# Side-chain choices in a minibinder against a Chloroflexota phosphatase

The target is a dual specificity protein phosphatase from Chloroflexota, and the sequence used may be one domain of the protein.

Target sequence: MNPFHWLFDKFYPLIRFVYERLGGHRWFDKVGPQLWLGGAPTYERDYQFLLDNGITAVLDMRAEREGDRAFYDRHGINYRRLEVLDATVPADPYLSEGADWIDEQIEDGRTVLVHCAKGRGRSATLVAAYMMRHEALPYDECRDLMKEARPLVKLEDRHRRRLEAWHGRTQSGEVKQ

The site combines a largely hydrophobic helical stretch near the target's N-terminus with loops and helices bearing both nonpolar and charged side chains. The binder is a 76-residue minibinder with three helices.

Starting binder sequence: DPEREFFGALYKEYYKSQKEELKNNPLYKEEDLPPEAPEDDSYDAFFDDFFGIDPSDFSPEQMKFLAFLAALIAAA

The predicted pose of the binder on its target:
Amino acid sequence: MNPFHWLFDKFYPLIRFVYERLGGHRWFDKVGPQLWLGGAPTYERDYQFLLDNGITAVLDMRAEREGDRAFYDRHGINYRRLEVLDATVPADPYLSEGADWIDEQIEDGRTVLVHCAKGRGRSATLVAAYMMRHEALPYDECRDLMKEARPLVKLEDRHRRRLEAWHGRTQSGEVKQ
Amino acid sequence: DPEREFFGALYKEYYKSQKEELKNNPLYKEEDLPPEAPEDDSYDAFFDDFFGIDPSDFSPEQMKFLAFLAALIAAA
Repeated sequence: MNPFHWLFDKFYPLIRFVYERLGGHRWFDKVGPQLWLGGAPTYERDYQFLLDNGITAVLDMRAEREGDRAFYDRHGINYRRLEVLDATVPADPYLSEGADWIDEQIEDGRTVLVHCAKGRGRSATLVAAYMMRHEALPYDECRDLMKEARPLVKLEDRHRRRLEAWHGRTQSGEVKQ
Repeated sequence: DPEREFFGALYKEYYKSQKEELKNNPLYKEEDLPPEAPEDDSYDAFFDDFFGIDPSDFSPEQMKFLAFLAALIAAA
């Protein structure tokens, strides 16, 4: 077991308290008409938030932990997991698969939550991939939109470089492979 | 400040462990591996990454208190 993930679990209540109470931030933020970005649903209040806001599709970017599949099944929520290592940039297959899955759910009339542990890197990268591929927005606009809605978002040069390279390799919007 | 040194070292070890695990992932090339240490390995950068706070929004006393609580939790 990765000792950092073990310590993260020990600190998790403190992390939530600092971010939500001391920082005054929300755990989930709406970044588009049918699109939410956030940290992992963990407490009962998190799962109730999903129901209250009509979230019916969840993309979980965590390699370290699985979501509550029983809850999602009970409530008719489509759940997809892309196992991306924490603190890393999702590889190209994850970017393509995730971006296309988000678009598919939105076209089916679903509101999508994209999340990882804290909603800062992995999930923000995937939302950017969706916006770049399916809304034709340049990277800087994607980052700025997300950052305005969710100040916790932290996209670095390594995320930008991979997203722009991935988009350039797959930019033919008429050919989706 | 022992708490600051502890968290700085923990932060560097976290980056090392992620790089080591990614080396075994066939979807990642050598050029895609993260660095062995974060670009900013300061205590303040660690608290930003771990707690999602901007250290400038808190007094030095508040930050010292958070570091103390974090050290207590880590020691338990």

All structures and outcomes here are computed rather than measured, so every effect on binding is a prediction. Each design makes a substitution in the incumbent, the best binder so far, and is compared with it.

## 1. Ala70Lys

Problem: Ala70, in binder helix 3, rests against target Phe11. What does a long, positively charged lysine do here?

Solution: The substitution is predicted to be tolerated, and the starting binder remains the incumbent. Lys70 makes no lasting target contact, so its charge may stay clear of the hydrophobic surface.

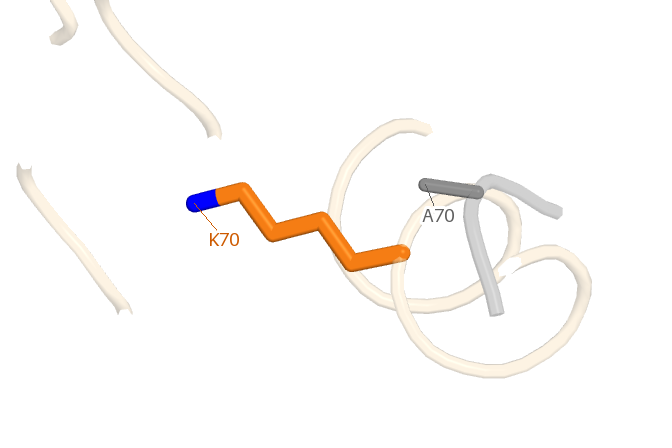
Ala70Lys, with the old binder overlaid on the new pose, the old side chain gray and the new one orange; target residues, otherwise blue, are too distant to appear. Each close-up shows one of several predicted models, with close polar atoms joined by dashes; the discussion ignores those that don't recur across predictions.

## 2. Phe51Leu

Problem: Phe51, in binder helix 2, contacts target Leu14, Ile15 and Val18. How does a smaller aliphatic side chain compare?

Solution: Predicted affinity is much higher, and Phe51Leu is carried forward. Leu51 sits against target Phe11 and Ile15, while the backbone of binder Gly52 gains a hydrogen bond to target Tyr19. Leucine may fit this surface better, letting the adjoining loop settle.

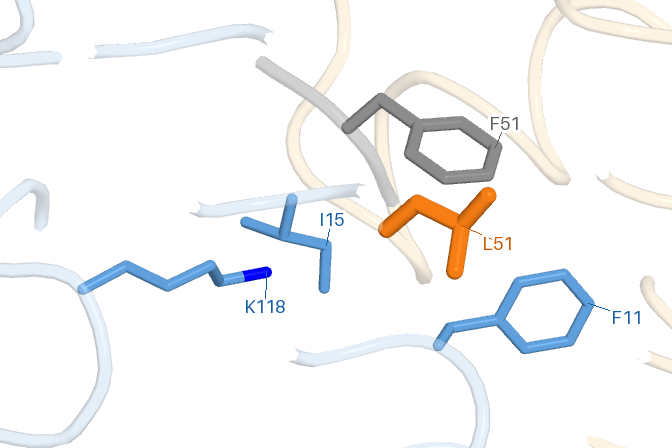
Phe51Leu beside target Phe11, Ile15 and Lys118, with the old binder overlaid on the new pose.

## 3. Ala70Leu

Problem: Binder Ala70 still touches target Phe11. Does more hydrophobic bulk matter?

Solution: Predicted affinity is about the same, so the incumbent stays. Leu70 reaches both Phe11 and Leu14 of the target, but the extra contact brings no evident benefit.

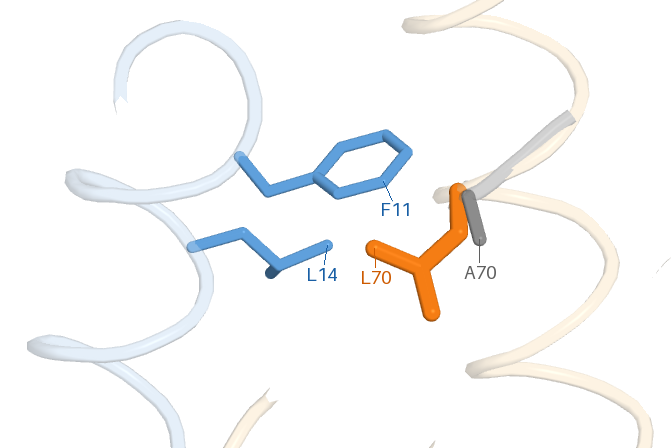
Ala70Leu with target Phe11 and Leu14.

## 4. Leu66Ile

Problem: Leu66, in binder helix 3, lies against target Val18. What follows from moving its branch closer to the backbone?

Solution: Leu66Ile is predicted to strengthen binding and joins the incumbent. Ile66 touches target Leu22 as well as Val18. Binder Phe58 also reaches that leucine, and binder Phe65 meets target Phe17. The new shape probably suits this nonpolar stretch of target helix.

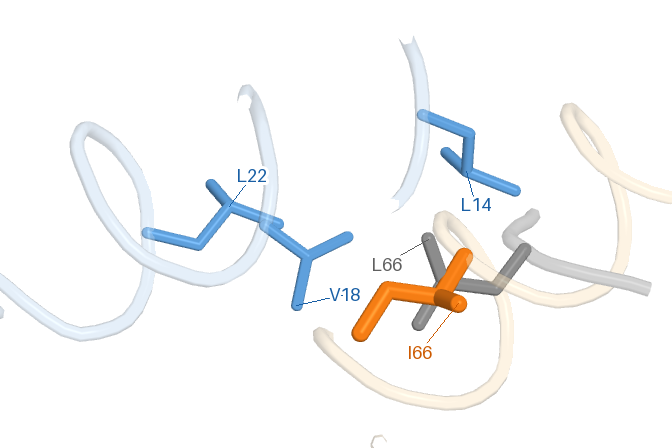
Leu66Ile with target Leu14, Val18 and Leu22.

## 5. Ala70Glu

Problem: Binder Ala70 now only grazes target Phe11 and Leu14. How does a negative charge fare here?

Solution: It is strongly disfavored by the calculation, and alanine stays. Glu70 presses against target Phe11, which loses its contact with binder Phe46. Unlike the earlier lysine, glutamate remains on the hydrophobic surface, where stripping water from its carboxylate is probably costly.

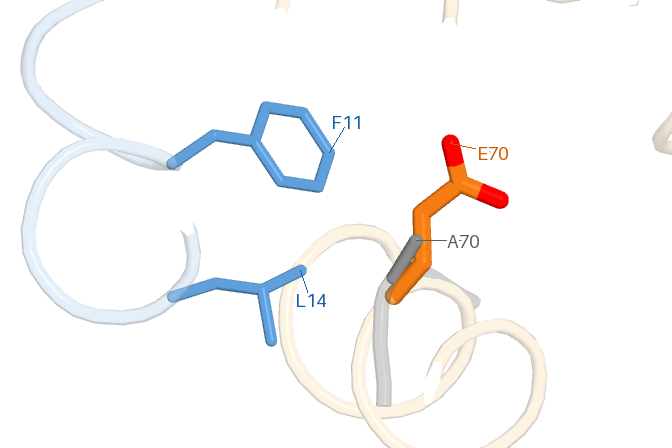
Ala70Glu with target Phe11 and Leu14.

## 6. Tyr28Trp

Problem: Binder loop residue Tyr28 touches target Leu85 and Thr88 and hydrogen bonds to that leucine's backbone. What happens with a larger ring system?

Solution: Tryptophan is predicted to be tolerated but is not adopted. Trp28 holds no steady contact with the target, suggesting that the tyrosine's interactions are dispensable.

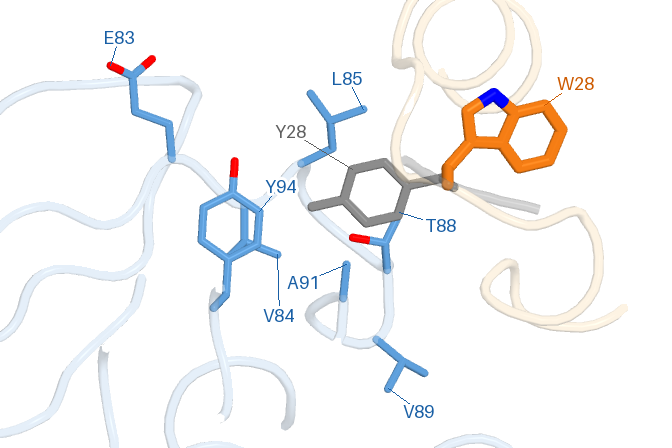
Tyr28Trp with nearby target residues, including Leu85, Thr88 and Tyr94.

## 7. Asp49Glu

Problem: Asp49, in binder helix 2, forms a salt bridge with target Lys154. Does the length of the acid matter?

Solution: The calculation shows no real preference, and Asp49 is kept. Glu49 preserves the salt bridge but also approaches the like charge of target Glu156, so its longer reach appears to offer nothing.

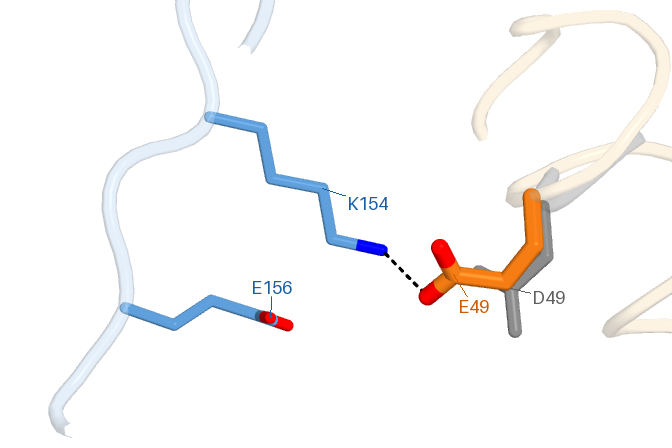
Asp49Glu with target Lys154 and Glu156.

## 8. Phe58Val

Problem: Phe58, in a binder loop, covers target Val18, Leu22 and Gly23. What is the effect of shrinking it to valine?

Solution: Predicted binding hardly changes, leaving the incumbent in place. Val58 has no persistent target contact, so the ring seems to contribute less than its contacts would imply.

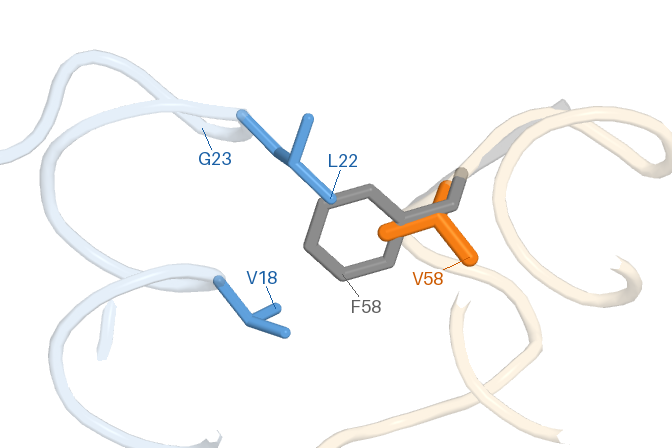
Phe58Val with target Val18, Leu22 and Gly23.

## 9. Glu13Asp

Problem: Glu13, in binder helix 1, leans on target Phe4. How does a shorter acid compare?

Solution: The substitution is predicted to be neutral and is not retained. Asp13 touches the same ring and carries the same charge, which may explain the similarity.

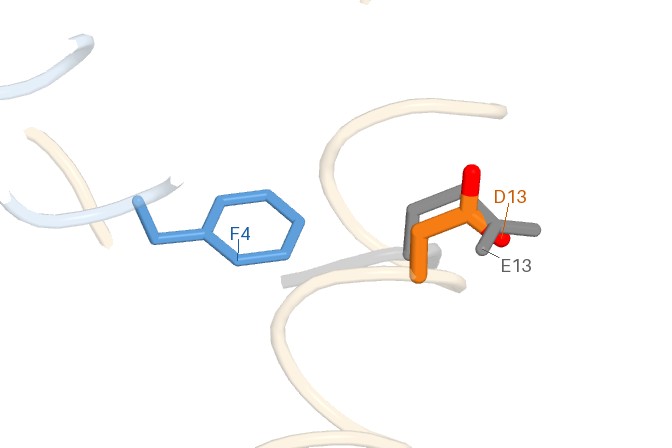
Glu13Asp with target Phe4.

## 10. Gln18Leu

Problem: Gln18, in binder helix 1, hydrogen bonds to the backbone of target Asp86. What if its side chain becomes nonpolar?

Solution: Gln18Leu is predicted to be advantageous, and this design becomes the incumbent. Leu18 gives up the hydrogen bond and nestles against target Ala87. Covering that methyl group may be worth more than a polar interaction that competes with water.

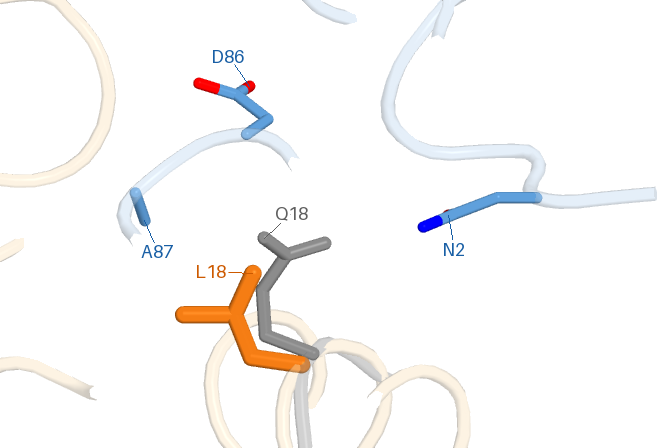
Gln18Leu with target Asn2, Asp86 and Ala87.

## 11. Ala70Leu

Problem: With Ile66 and Leu18 now in the binder, Ala70 lightly brushes target Phe11 and Leu14. How does leucine fare in this background?

Solution: Again it is predicted to be tolerated, and the incumbent is unchanged. Leu70 contacts both target residues, while binder Phe65 loses target Phe17. Gains and losses along helix 3 may cancel.

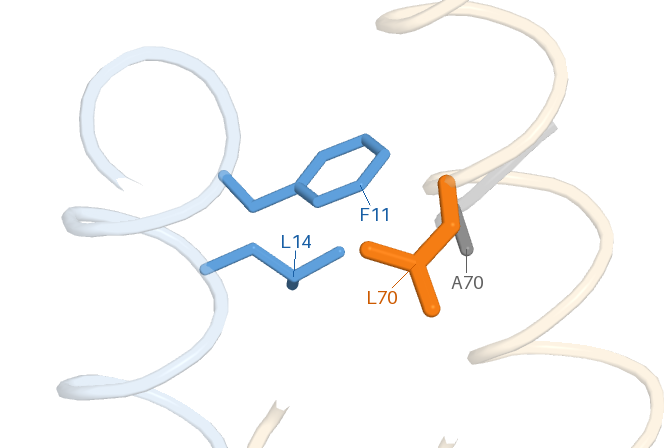
Ala70Leu in the later background, with target Phe11 and Leu14.

## 12. Phe50Tyr

Problem: Phe50, in binder helix 2, sits among target Phe4, Leu7 and Phe8, and its backbone hydrogen bonds to target Lys118. What does adding a hydroxyl do?

Solution: Predicted affinity stays level, so phenylalanine remains. Tyr50 keeps those interactions, touches target Phe11 and hydrogen bonds to the backbone of target Phe4 and Phe8. The new bonds may only repay the cost of taking the hydroxyl out of water.

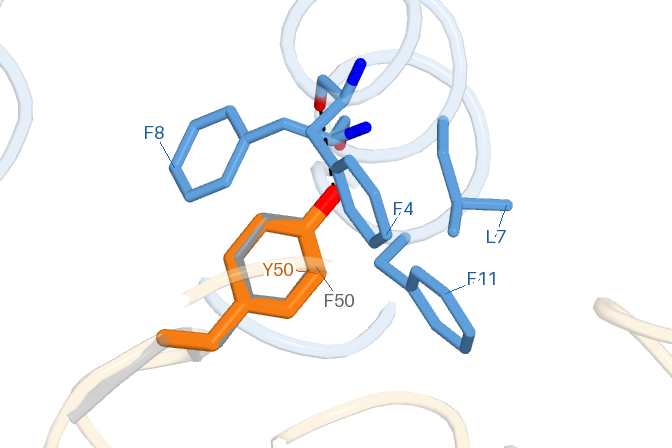
Phe50Tyr with target Phe4, Leu7, Phe8 and Phe11.

## 13. Pro34Glu

Problem: Binder loop residue Pro34 contacts target Ala87 and Arg158. What comes of trading its rigid ring for a flexible acid?

Solution: The calculation rates the two about equally, and proline stays. Glu34 touches target Ala87 and forms a backbone-to-backbone hydrogen bond with it. No salt bridge to target Arg158 appears, so the charge seems to go unused.

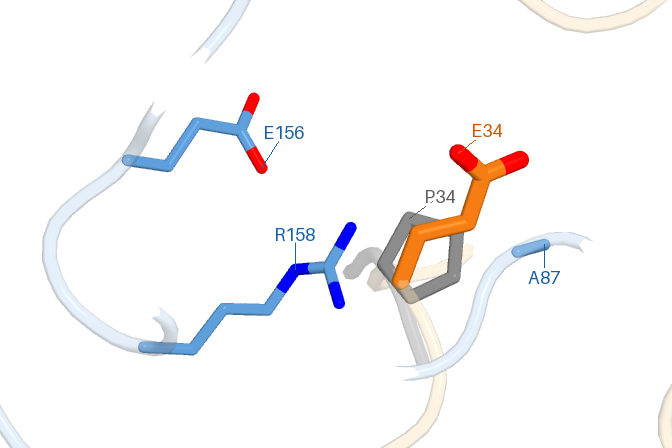
Pro34Glu with target Ala87, Glu156 and Arg158.

## 14. Phe50Gly

Problem: The ring of binder Phe50 meets target Phe4, Leu7 and Phe8. What happens with no side chain at all?

Solution: Glycine is predicted to weaken binding greatly, and the incumbent stands. Gly50 only skims target Phe8 and Lys118, and binder Asp48 loses its backbone hydrogen bond to target Arg120. Removing the ring probably leaves the hydrophobic cluster unfilled, and glycine may also loosen helix 2.

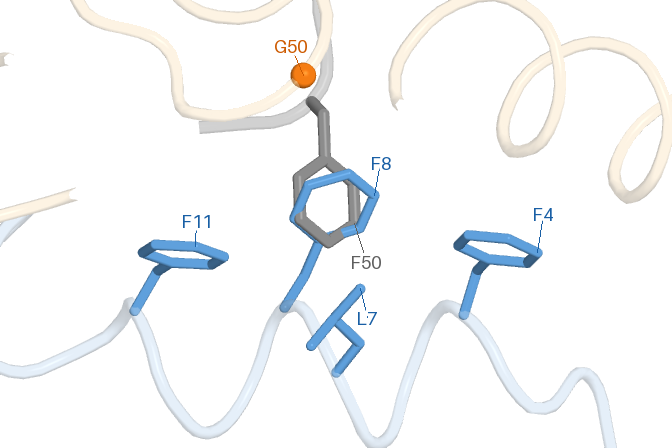
Phe50Gly with target Phe4, Leu7, Phe8 and Phe11.

## 15. Asp32Gln

Problem: Binder loop residue Asp32 forms a salt bridge with target Arg162, touches target Val89, and hydrogen bonds through its backbone to target Val89 and Arg158. How does a neutral amide compare?

Solution: Predicted affinity is essentially unchanged, and Asp32 is kept. Gln32 retains the bond to target Arg158 and touches target Thr88, but the other interactions disappear. The salt bridge therefore seems to add little.

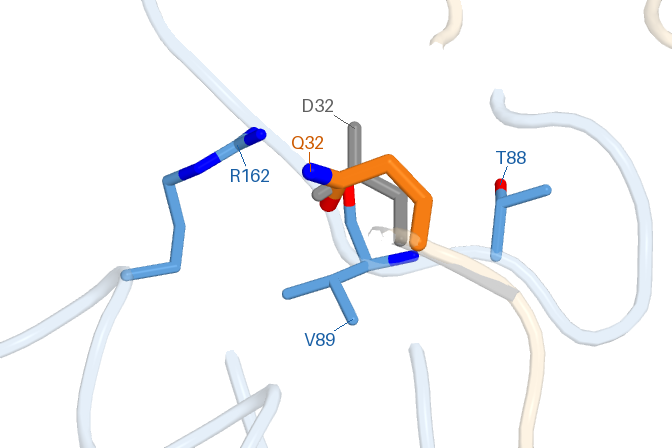
Asp32Gln with target Thr88, Val89 and Arg162.

## 16. Phe50Ile

Problem: Binder Phe50 lies against target Phe4, Leu7 and Phe8. What does a branched aliphatic side chain do in its place?

Solution: Isoleucine is predicted to be severely damaging and is not adopted. Ile50 makes only glancing contact with target Phe8 and Lys118. Since tyrosine is tolerated while glycine and isoleucine are not, the position appears to need the reach and flat shape of an aromatic ring.

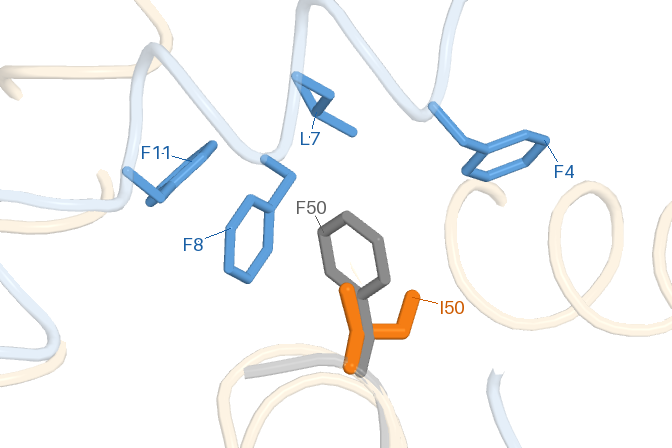
Phe50Ile with target Phe4, Leu7, Phe8 and Phe11.

## What does this target want from a binder?

The best design overall is Gln18Leu+Phe51Leu+Leu66Ile. Its interface is modelled with confidence, and its predicted affinity is much higher than that of the starting binder.

Final binder sequence: DPEREFFGALYKEYYKSLKEELKNNPLYKEEDLPPEAPEDDSYDAFFDDFLGIDPSDFSPEQMKFIAFLAALIAAA

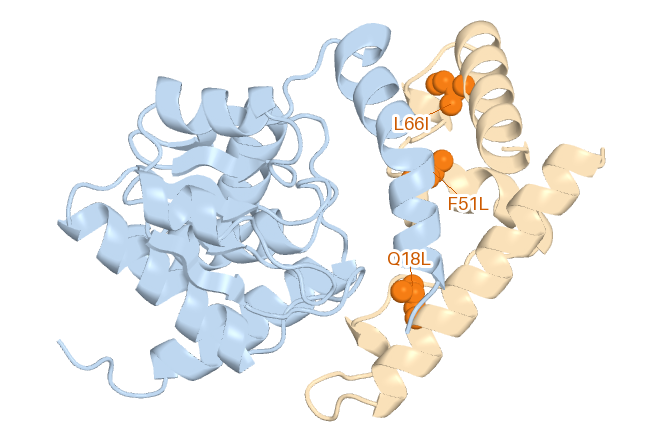
The whole final complex, with the target pale blue, the binder pale orange and the side chains of Gln18Leu+Phe51Leu+Leu66Ile as orange spheres.

The predictions favor well-fitted hydrophobic side chains along the target's N-terminal helical stretch. Binder position 50 calls for an aromatic ring, phenylalanine or tyrosine, against target Phe4, Leu7 and Phe8. At binder position 51, leucine is strongly preferred to phenylalanine and meets target Phe11 and Ile15. Isoleucine is preferred to leucine at binder position 66, facing target Val18 and Leu22. Elsewhere, leucine is favored over glutamine at binder position 18, beside target loop residue Ala87.

Binder Asp48 forms salt bridges with target Arg120 and Lys154 in both the starting and final models, although no substitution tests their value. Binder positions 13, 28, 32, 34, 49 and 58 each accept the one alternative tried, and leucine at position 70 adds contact without predicted gain. The choices the calculation warns against are glycine or isoleucine at binder position 50, and glutamate at position 70, where it places a charge against target Phe11.